Changing a nanobody against a bacterial peptidase M14 domain-containing protein

Target sequence: MLKSSFSAALLSLGLTLAQPAAAQNSYFFPAAQASTFDSKIPTPEQFLGYAIGTHYTRTDQIVAYLRELDRVSDRVSLRTIGTTFEERPQVVATITAPQNQQNLAGLQQARRALVDPAQPAPDYRKLPVVVSLNFGVHGNESSSSEAALLLAYYLTASTSPETQQWLEQSVITIDPLENPDGRDRASHWFD

Starting nanobody, numbered sequentially along the chain: QVQLVESGGGLVQAGGSLRLSCAASGSISGVLQIGWYRQAPGKQREVVATSLDDGSIRYADSVKGRFTISRDNDKNTVDLQMNNLKPEDTADYYCRAKILEEDGQTELYWGQGTQVTVSS

Co-folded model of the target and the binder:
Amino acid sequence: MLKSSFSAALLSLGLTLAQPAAAQNSYFFPAAQASTFDSKIPTPEQFLGYAIGTHYTRTDQIVAYLRELDRVSDRVSLRTIGTTFEERPQVVATITAPQNQQNLAGLQQARRALVDPAQPAPDYRKLPVVVSLNFGVHGNESSSSEAALLLAYYLTASTSPETQQWLEQSVITIDPLENPDGRDRASHWFD
Amino acid sequence: QVQLVESGGGLVQAGGSLRLSCAASGSISGVLQIGWYRQAPGKQREVVATSLDDGSIRYADSVKGRFTISRDNDKNTVDLQMNNLKPEDTADYYCRAKILEEDGQTELYWGQGTQVTVSS
């Protein structure tokens, strides 16, 4: 009996060097085509004018990129959590499905009910998971903050059903520049 | 503070047209987005059409080619022209503004909604 067998799935990860902005998405997401990203969401390279990793990206540029994502997307909200003594804004980006964005207060209230023994316990399986991501904790870790921009872009721009489902089930907070003073690691200096 | 007031909802036959209007009052400087959302019974609220501060426009796939958003900055209104209406367009329609406040925080402001019913 001569039937052609199925070929084994080719598990090859195509890795290309970092290239201009148009190639950057295919480098990081090689299975993705342009149709899997919202073209109205600028990539970090399109916004900054250079590829991530080829220059140091300044603090104000990082904040400006997140502000642009907030401006153009229903998945993003930005919150100023304070101003430094030098009057530099400190921001946190919340990235989640649009329906969660419009109900953040309700989600917060439902999560408070989970830990309050005087309240009826809500079905926690129906609440989005809160994921807090902090970047740039150490002042000389510029690549961490740049990874935050790439992640924020992916979560904001991806049109894949998988990403949409993740964002329905998760509220992701990104602090792109947690305290640039390296003294947060000073807790490791004391026993 | 911004107030948004919708008008123009009502009952319309399938295939018909309806024009919604959203009037914005109060401090409207810093508007990043203004647009229309809808919520059908038992469904979550979803985006219909959004106008950005640079004039670019985004539509939900389900309404592209049928709905047109337009903005009149002199009157501070945002209208939604809805053509070729279908029963699945039946919903409460809400105007929403996303505004960058002077303190650097982004805030969402909602109107109270206007009901649109499309009968077959």
């Amino acid at each position: 009996m001569l039937k052609s067998s199925f070929s084994a799935a080719l598990l090859s990860l195509g890795l290309t060097l970092a290239q201009p902005a148009a190639a950057q998405n295919s480098y990081f997401f090689p299975a993705a085509q342009a149709s899997t990203f919202d073209s109205k969401i600028p990539t970090p390279e399109q916004f900054l004018g250079y590829a991530i990793g080829t220059h140091y990206t300044r603090t104000d540029q990082i904040v400006a990129y997140l502000r642009e994502l907030d401006r153009v997307s229903d998945r993003v909200s930005l919150r100023t959590i304070g101003t430094t003594f030098e009057e530099r804004p400190q921001v946190v980006a919340t990235i989640t499905a649009p329906q969660n964005q419009q109900n953040l207060a309700g989600l917060q209230q439902a999560r408070r009910a989970l830990v309050d023994p005087a309240q009826p316990a809500p079905d926690y399986r129906k609440l989005p998971v809160v994921v807090s991501l902090n970047f740039g904790v150490h002042g000389n870790e510029s690549s961490s903050s740049e990874a935050a921009l790439l992640l924020a872009y992916y979560l904001t721009a991806s049109t894949s059903p998988e990403t949409q489902q993740w964002l329905e089930q998760s509220v992701i907070t990104i602090d792109p520049l947690e305290n640039p003073d390296g003294r947060d690691r000073a807790s490791h200096w004391f026993d | 503070q911004v107030q948004l007031v919708e008008s123009g909802g009502g009952l319309v036959q399938a295939g018909g047209s309806l024009r919604l209007s959203c009037a914005a009052s109060g401090s409207i400087s810093g508007v990043l987005q203004i647009g229309w959302y809808r919520q059908a019974p038992g469904k979550q609220r979803e985006v219909v059409a959004t106008s950005l501060d640079d004039g670019s426009i985004r539509y939900a796939d389900s309404v592209k080619g049928r709905f047109t958003i337009s903005r009149d900055n002199d009157k501070n209104t945002v209208d939604l022209q809805m053509n070729n209406l279908k029963p699945e367009d039946t919903a409460d329609y809400y105007c929403r503004a996303k505004i960058l406040e002077e303190d650097g925080q982004t805030e969402l402001y909602w109107g109270q909604g206007t009901q649109v019913t499309v009968s077959s």

All structures and binding outcomes here come from a computer model, not from measurement.

Step 1. Problem: Is leucine 100 to glutamate, in the binder's CDR3, a predicted upgrade? Solution: No, a large downgrade. Leu100 only grazes target Arg67, and the variant has no reliable pose. So little contact does not explain the loss.

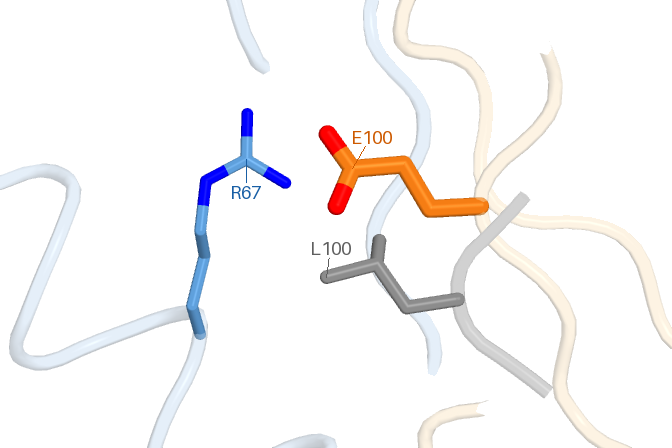
Leucine 100 to glutamate near Arg67, with the old side chain gray, the new one orange and target residues blue. Throughout, dashed lines are the polar contacts of just the one model drawn; the text follows the consensus of the predictions, so the two can differ.

Step 2. Problem: Does aspartate 53 to glutamate, in CDR2, strengthen predicted binding? Solution: No, it weakens sharply. Asp53 packs against the target's helical Arg71 and forms a salt bridge with it, while the variant cannot be placed confidently. Glutamate keeps the charge, so its extra length may be the trouble.

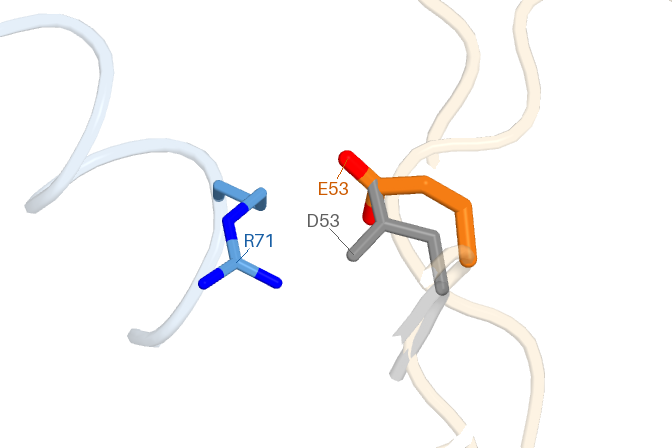
Aspartate 53 to glutamate, with target Arg71.

Step 3. Problem: Is aspartate 53 to leucine a modelled improvement or regression? Solution: A large regression, with no trustworthy pose. Leucine has a similar shape but cannot form the salt bridge to target Arg71, suggesting that shape alone is insufficient.

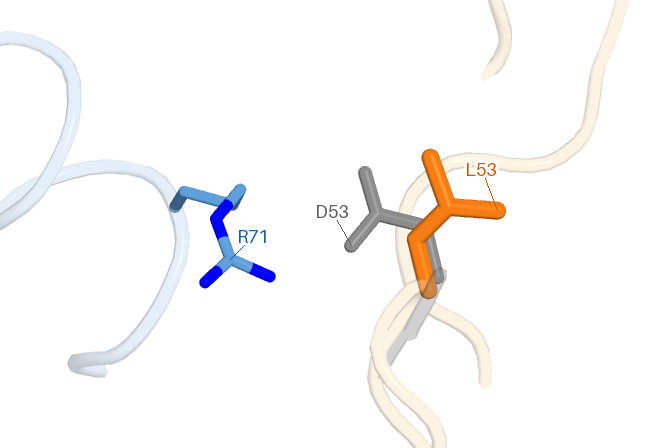
Aspartate 53 to leucine, laid onto the earlier design's pose, with target Arg71.

Step 4. Problem: Does aspartate 53 to isoleucine leave predicted binding unchanged? Solution: No, it falls steeply, and the pose is uncertain. A branched hydrocarbon offers target Arg71 no opposite charge, which probably contributes.

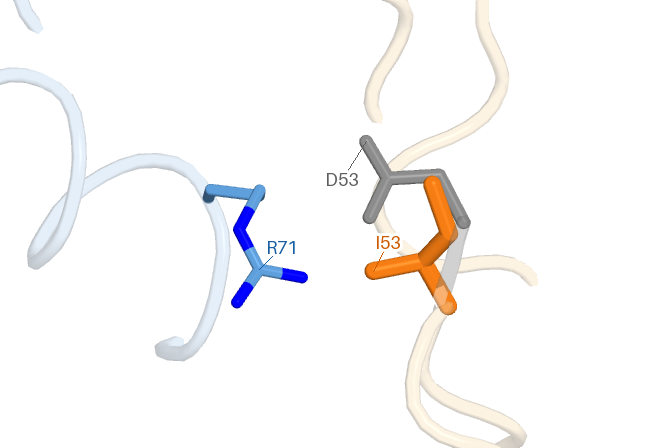
Aspartate 53 to isoleucine, with target Arg71.

Step 5. Problem: Is arginine 96 to asparagine, in CDR3, a predicted upgrade? Solution: No, a large downgrade. Arg96 forms a salt bridge with Asp74 in a target loop, and the variant finds no dependable pose. Asparagine may lack the necessary reach or charge.

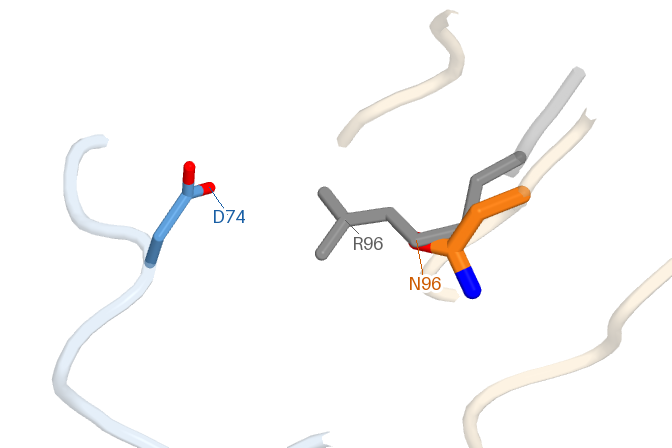
Arginine 96 to asparagine, with target Asp74.

Step 6. Problem: Does glutamine 105 to threonine, in CDR3, strengthen predicted binding? Solution: Yes, and this becomes the best design so far. Gln105 merely brushes Leu78 and Arg79 on a target strand. Thr105 packs against Arg79 and hydrogen-bonds to the backbone of Thr80, while binder Asp103 gains a bond from its own backbone to Thr80. Threonine's short, branched side chain favors extended backbones and plausibly suits this strand.

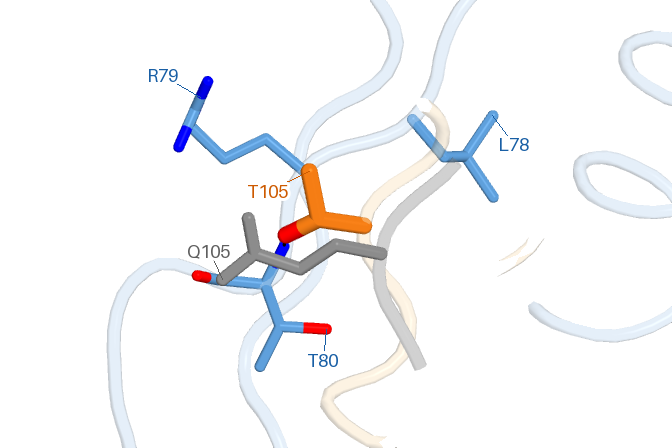
Glutamine 105 to threonine, with target Leu78, Arg79 and Thr80.

Step 7. Problem: With Thr105 carried forward, is glycine 104 to lysine, in CDR3, a modelled improvement or regression? Solution: A regression. Lys104 keeps glycine's backbone hydrogen bond to target Arg67, adds one to Thr80 and packs against Arg67. Placing a positive charge beside arginine, or losing glycine's flexibility, may outweigh these gains.

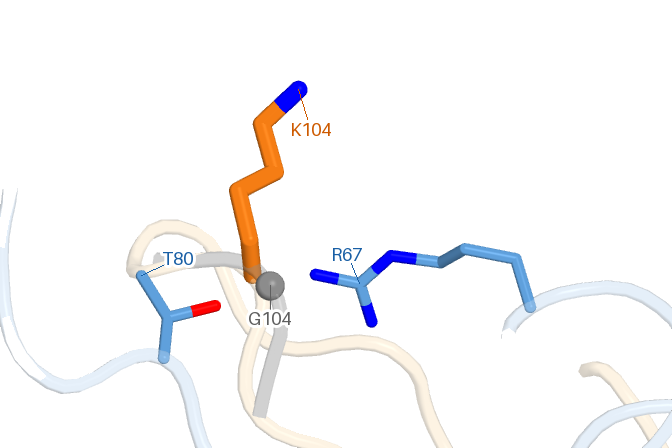
Glycine 104 to lysine, with target Arg67 and Thr80.

Step 8. Problem: Does glycine 104 to tyrosine leave predicted binding unchanged? Solution: Yes, roughly, so glycine stays. Tyr104 trades the backbone bond to target Arg67 for packing against Val63, Arg67, Pro89 and Val91. Binder Leu32 and Lys98 gain packing on target Asp70, as does Leu100 on Arg67, but Thr105 stops packing against Arg79. Gains and losses seem to cancel.

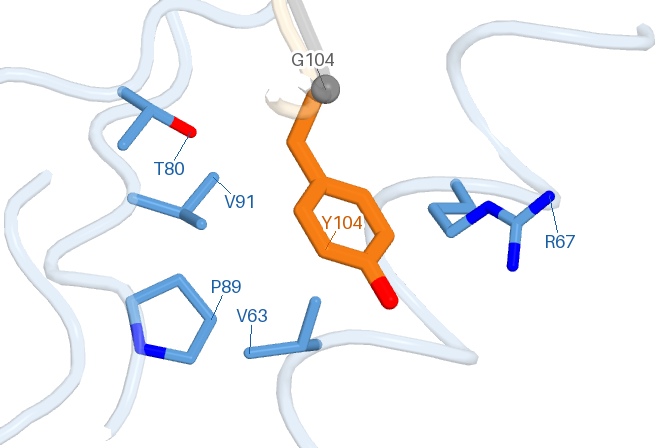
Glycine 104 to tyrosine, with target Val63, Arg67, Thr80, Pro89 and Val91.

Step 9. Problem: Is aspartate 53 to phenylalanine a predicted upgrade? Solution: No, a large downgrade, without a credible pose. The bulky, neutral ring cannot replace the salt bridge to target Arg71. Together with the earlier substitutions, this suggests that both short length and negative charge matter.

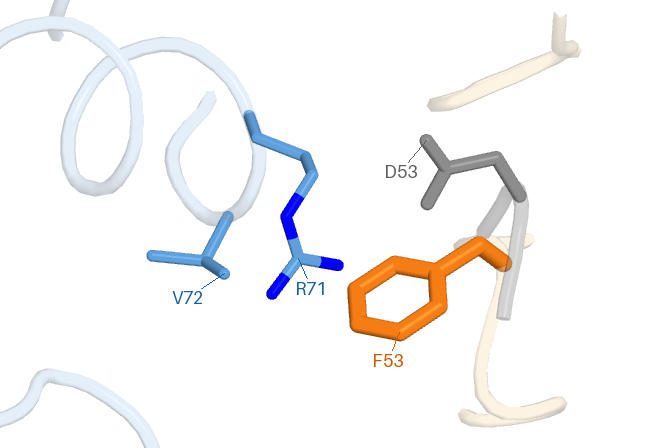
Aspartate 53 to phenylalanine, with target Arg71 and Val72.

Step 10. Problem: Does leucine 52 to glycine, in CDR2, strengthen predicted binding? Solution: No, it weakens greatly. Leu52 rests against Val72 on the target helix, and the variant has no settled pose. Glycine removes that hydrophobic contact and may also loosen the loop carrying binder Asp53.

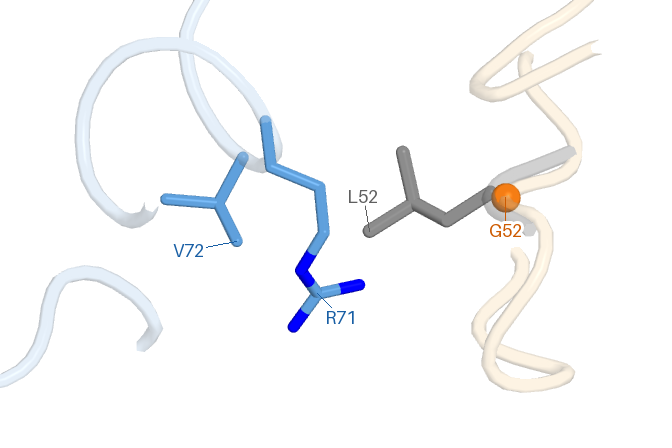
Leucine 52 to glycine, laid onto the earlier design's pose, with target Arg71 and Val72.

Step 11. Problem: Is leucine 108 to asparagine, in CDR3, a modelled improvement or regression? Solution: An improvement, and Asn108 joins Thr105 in the best design so far. Leu108 skims target Gln101 and Gln102, and Asn108 likewise skims Ser77 and Gln101. Elsewhere, binder Gln33 gains hydrogen bonds to the backbones of target Asp70 and Ser73. Binder Tyr37 gains packing against Asp74, although Arg96 loses its salt bridge to that residue. The benefit may be indirect, arising from a small shift in how the binder sits.

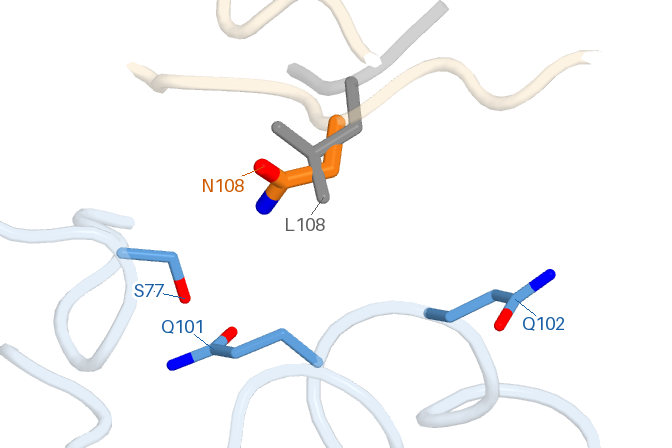
Leucine 108 to asparagine, with target Ser77, Gln101 and Gln102.

Step 12. Problem: Does serine 29 to lysine, in CDR1, leave predicted binding unchanged? Solution: Yes, about the same, and serine stays. Neither residue contacts the target consistently. Binder Arg58 no longer sits close to the like charge of target Lys40, but this brings no clear benefit.

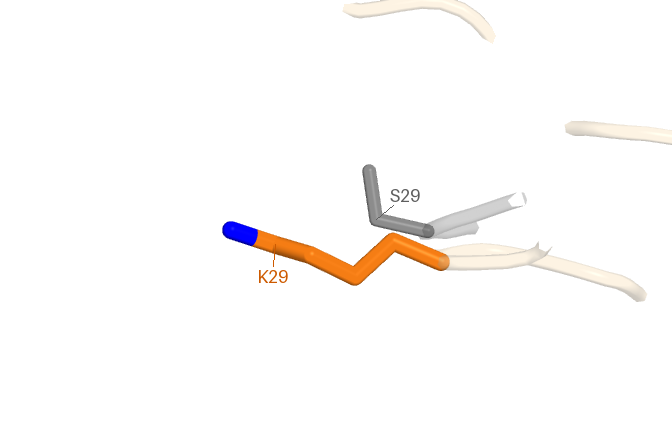
Serine 29 to lysine, with no target residue close enough to be drawn.

Step 13. Problem: Is threonine 106 to valine, in CDR3, a predicted upgrade? Solution: No, a large downgrade. Thr106 packs against and hydrogen-bonds to target Asp70, and bonds to the backbone of Leu78 through both its backbone and its side chain. The variant cannot be reliably placed. Valine has nearly the same shape, which points to the missing hydroxyl.

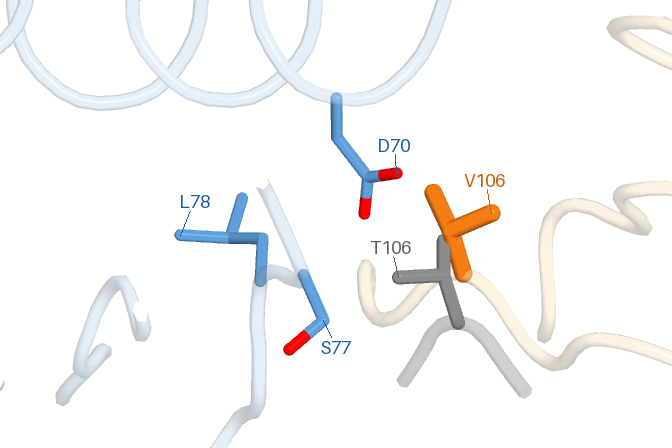
Threonine 106 to valine, with target Asp70, Ser77 and Leu78.

Step 14. Problem: With Asn108 now present, does glycine 104 to tyrosine strengthen predicted binding? Solution: No, it weakens markedly. Tyr104 again swaps the backbone bond to target Arg67 for packing against Val63, Arg67, Pro89 and Val91. Binder Gln44, Arg45 and Leu100 gain packing on target Gln99, Gln102 and Arg67 respectively, while Arg96 loses its packing on Asp74. These contacts do not clearly explain the drop, but a change that is neutral in one design can evidently be costly in another.

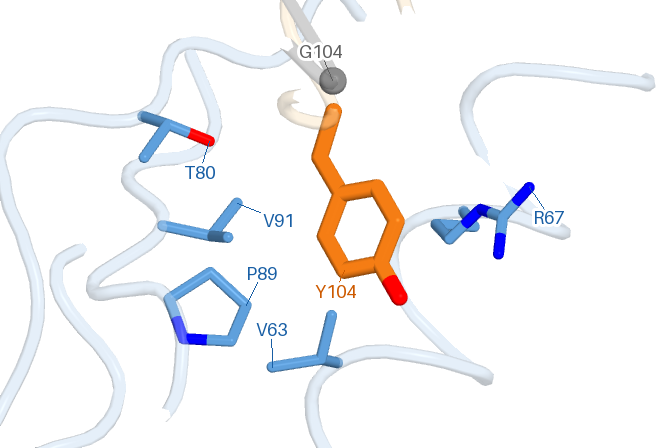
Glycine 104 to tyrosine, with target Val63, Arg67, Thr80, Pro89 and Val91.

Step 15. Problem: Is asparagine 108 to tyrosine a modelled improvement or regression? Solution: Neither; it performs on par, so asparagine stays. Where Asn108 makes only glancing contact, Tyr108 hydrogen-bonds to the backbones of target Asp74 and Val76 and packs against Gln101. Binder Arg96 loses its packing on Asp74, perhaps offsetting the gain.

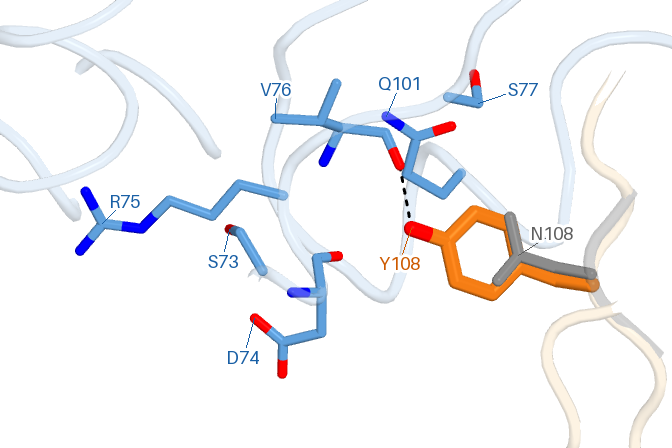
Asparagine 108 to tyrosine, with target Ser73, Asp74, Arg75, Val76, Ser77 and Gln101.

Step 16. Problem: Does threonine 106 to asparagine leave predicted binding unchanged? Solution: No, it drops sharply, and no convincing pose emerges. Asparagine can form hydrogen bonds, but its amide probably cannot match threonine's geometry between target Asp70 and Leu78.

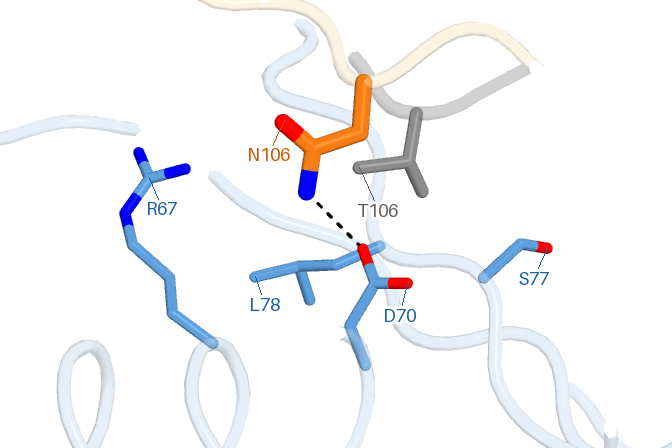
Threonine 106 to asparagine, with target Arg67, Asp70, Ser77 and Leu78.

Step 17. Problem: Is threonine 106 to tyrosine a predicted upgrade? Solution: No, a large downgrade, again with an uncertain pose. Tyrosine carries its hydroxyl at the end of a large ring. Bridging target Asp70 and Leu78 seems to require one close to the backbone.

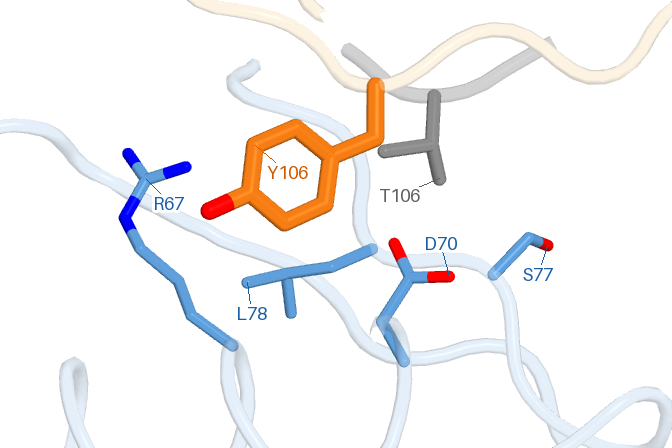
Threonine 106 to tyrosine, with target Arg67, Asp70, Ser77 and Leu78.

Step 18. Problem: Does glycine 104 to isoleucine strengthen predicted binding? Solution: No, it weakens greatly. Ile104 packs against target Val63, Arg67, Leu78, Pro89 and Val91, but the backbone bond to Arg67 disappears, as does the one from binder Asp103 to target Thr80. No side chain tried here improves on glycine, perhaps because the loop needs its flexibility.

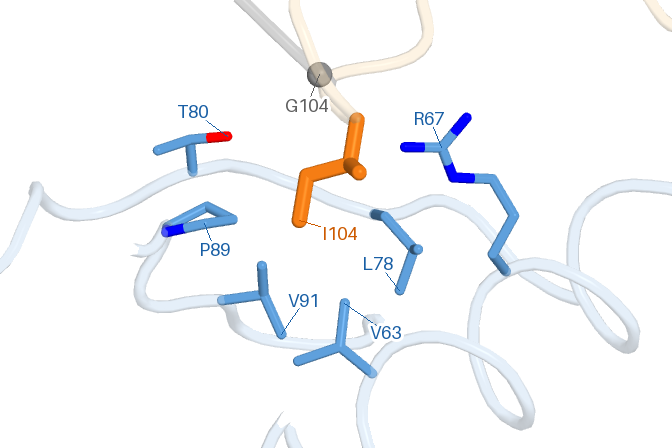
Glycine 104 to isoleucine, with target Val63, Arg67, Leu78, Thr80, Pro89 and Val91.

The best design overall carries glutamine 105 to threonine and leucine 108 to asparagine. It is predicted to bind far better than the starting nanobody, with moderate confidence in its modelled interface.

Final sequence: QVQLVESGGGLVQAGGSLRLSCAASGSISGVLQIGWYRQAPGKQREVVATSLDDGSIRYADSVKGRFTISRDNDKNTVDLQMNNLKPEDTADYYCRAKILEEDGTTENYWGQGTQVTVSS

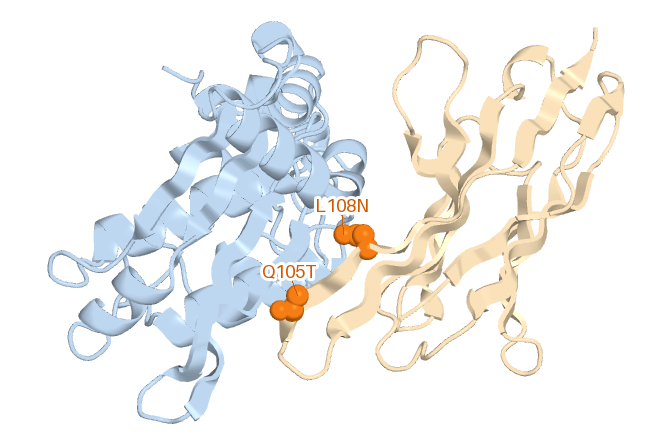
The final complex, with the target pale blue, the binder pale orange and side chains that differ from the start as orange spheres.

The predictions favor a binder that grips the target's helix around Asp70 to Val72 and the neighboring strand from Leu78 to Thr80. Against the helix, they favor a short acidic side chain at binder position 53 for Arg71 and a hydrophobic leucine at 52 for Val72. Along the strand, they favor threonine at 105 and at 106, whose hydroxyl appears to link Asp70 to Leu78. Arginine at 96 is preferred to asparagine beside target Asp74, though its salt bridge does not persist. Binder Gln33, Tyr37, Asp54 and Lys98 add polar contacts from target Asp70 to Val76, but their importance is untested.

Binder position 108 accepts asparagine or tyrosine, and position 29 tolerates lysine. The predictions argue against lengthening or neutralizing Asp53, removing the side chain of Leu52, replacing Thr106, putting glutamate at 100, or giving Gly104 a large side chain simply to add contacts.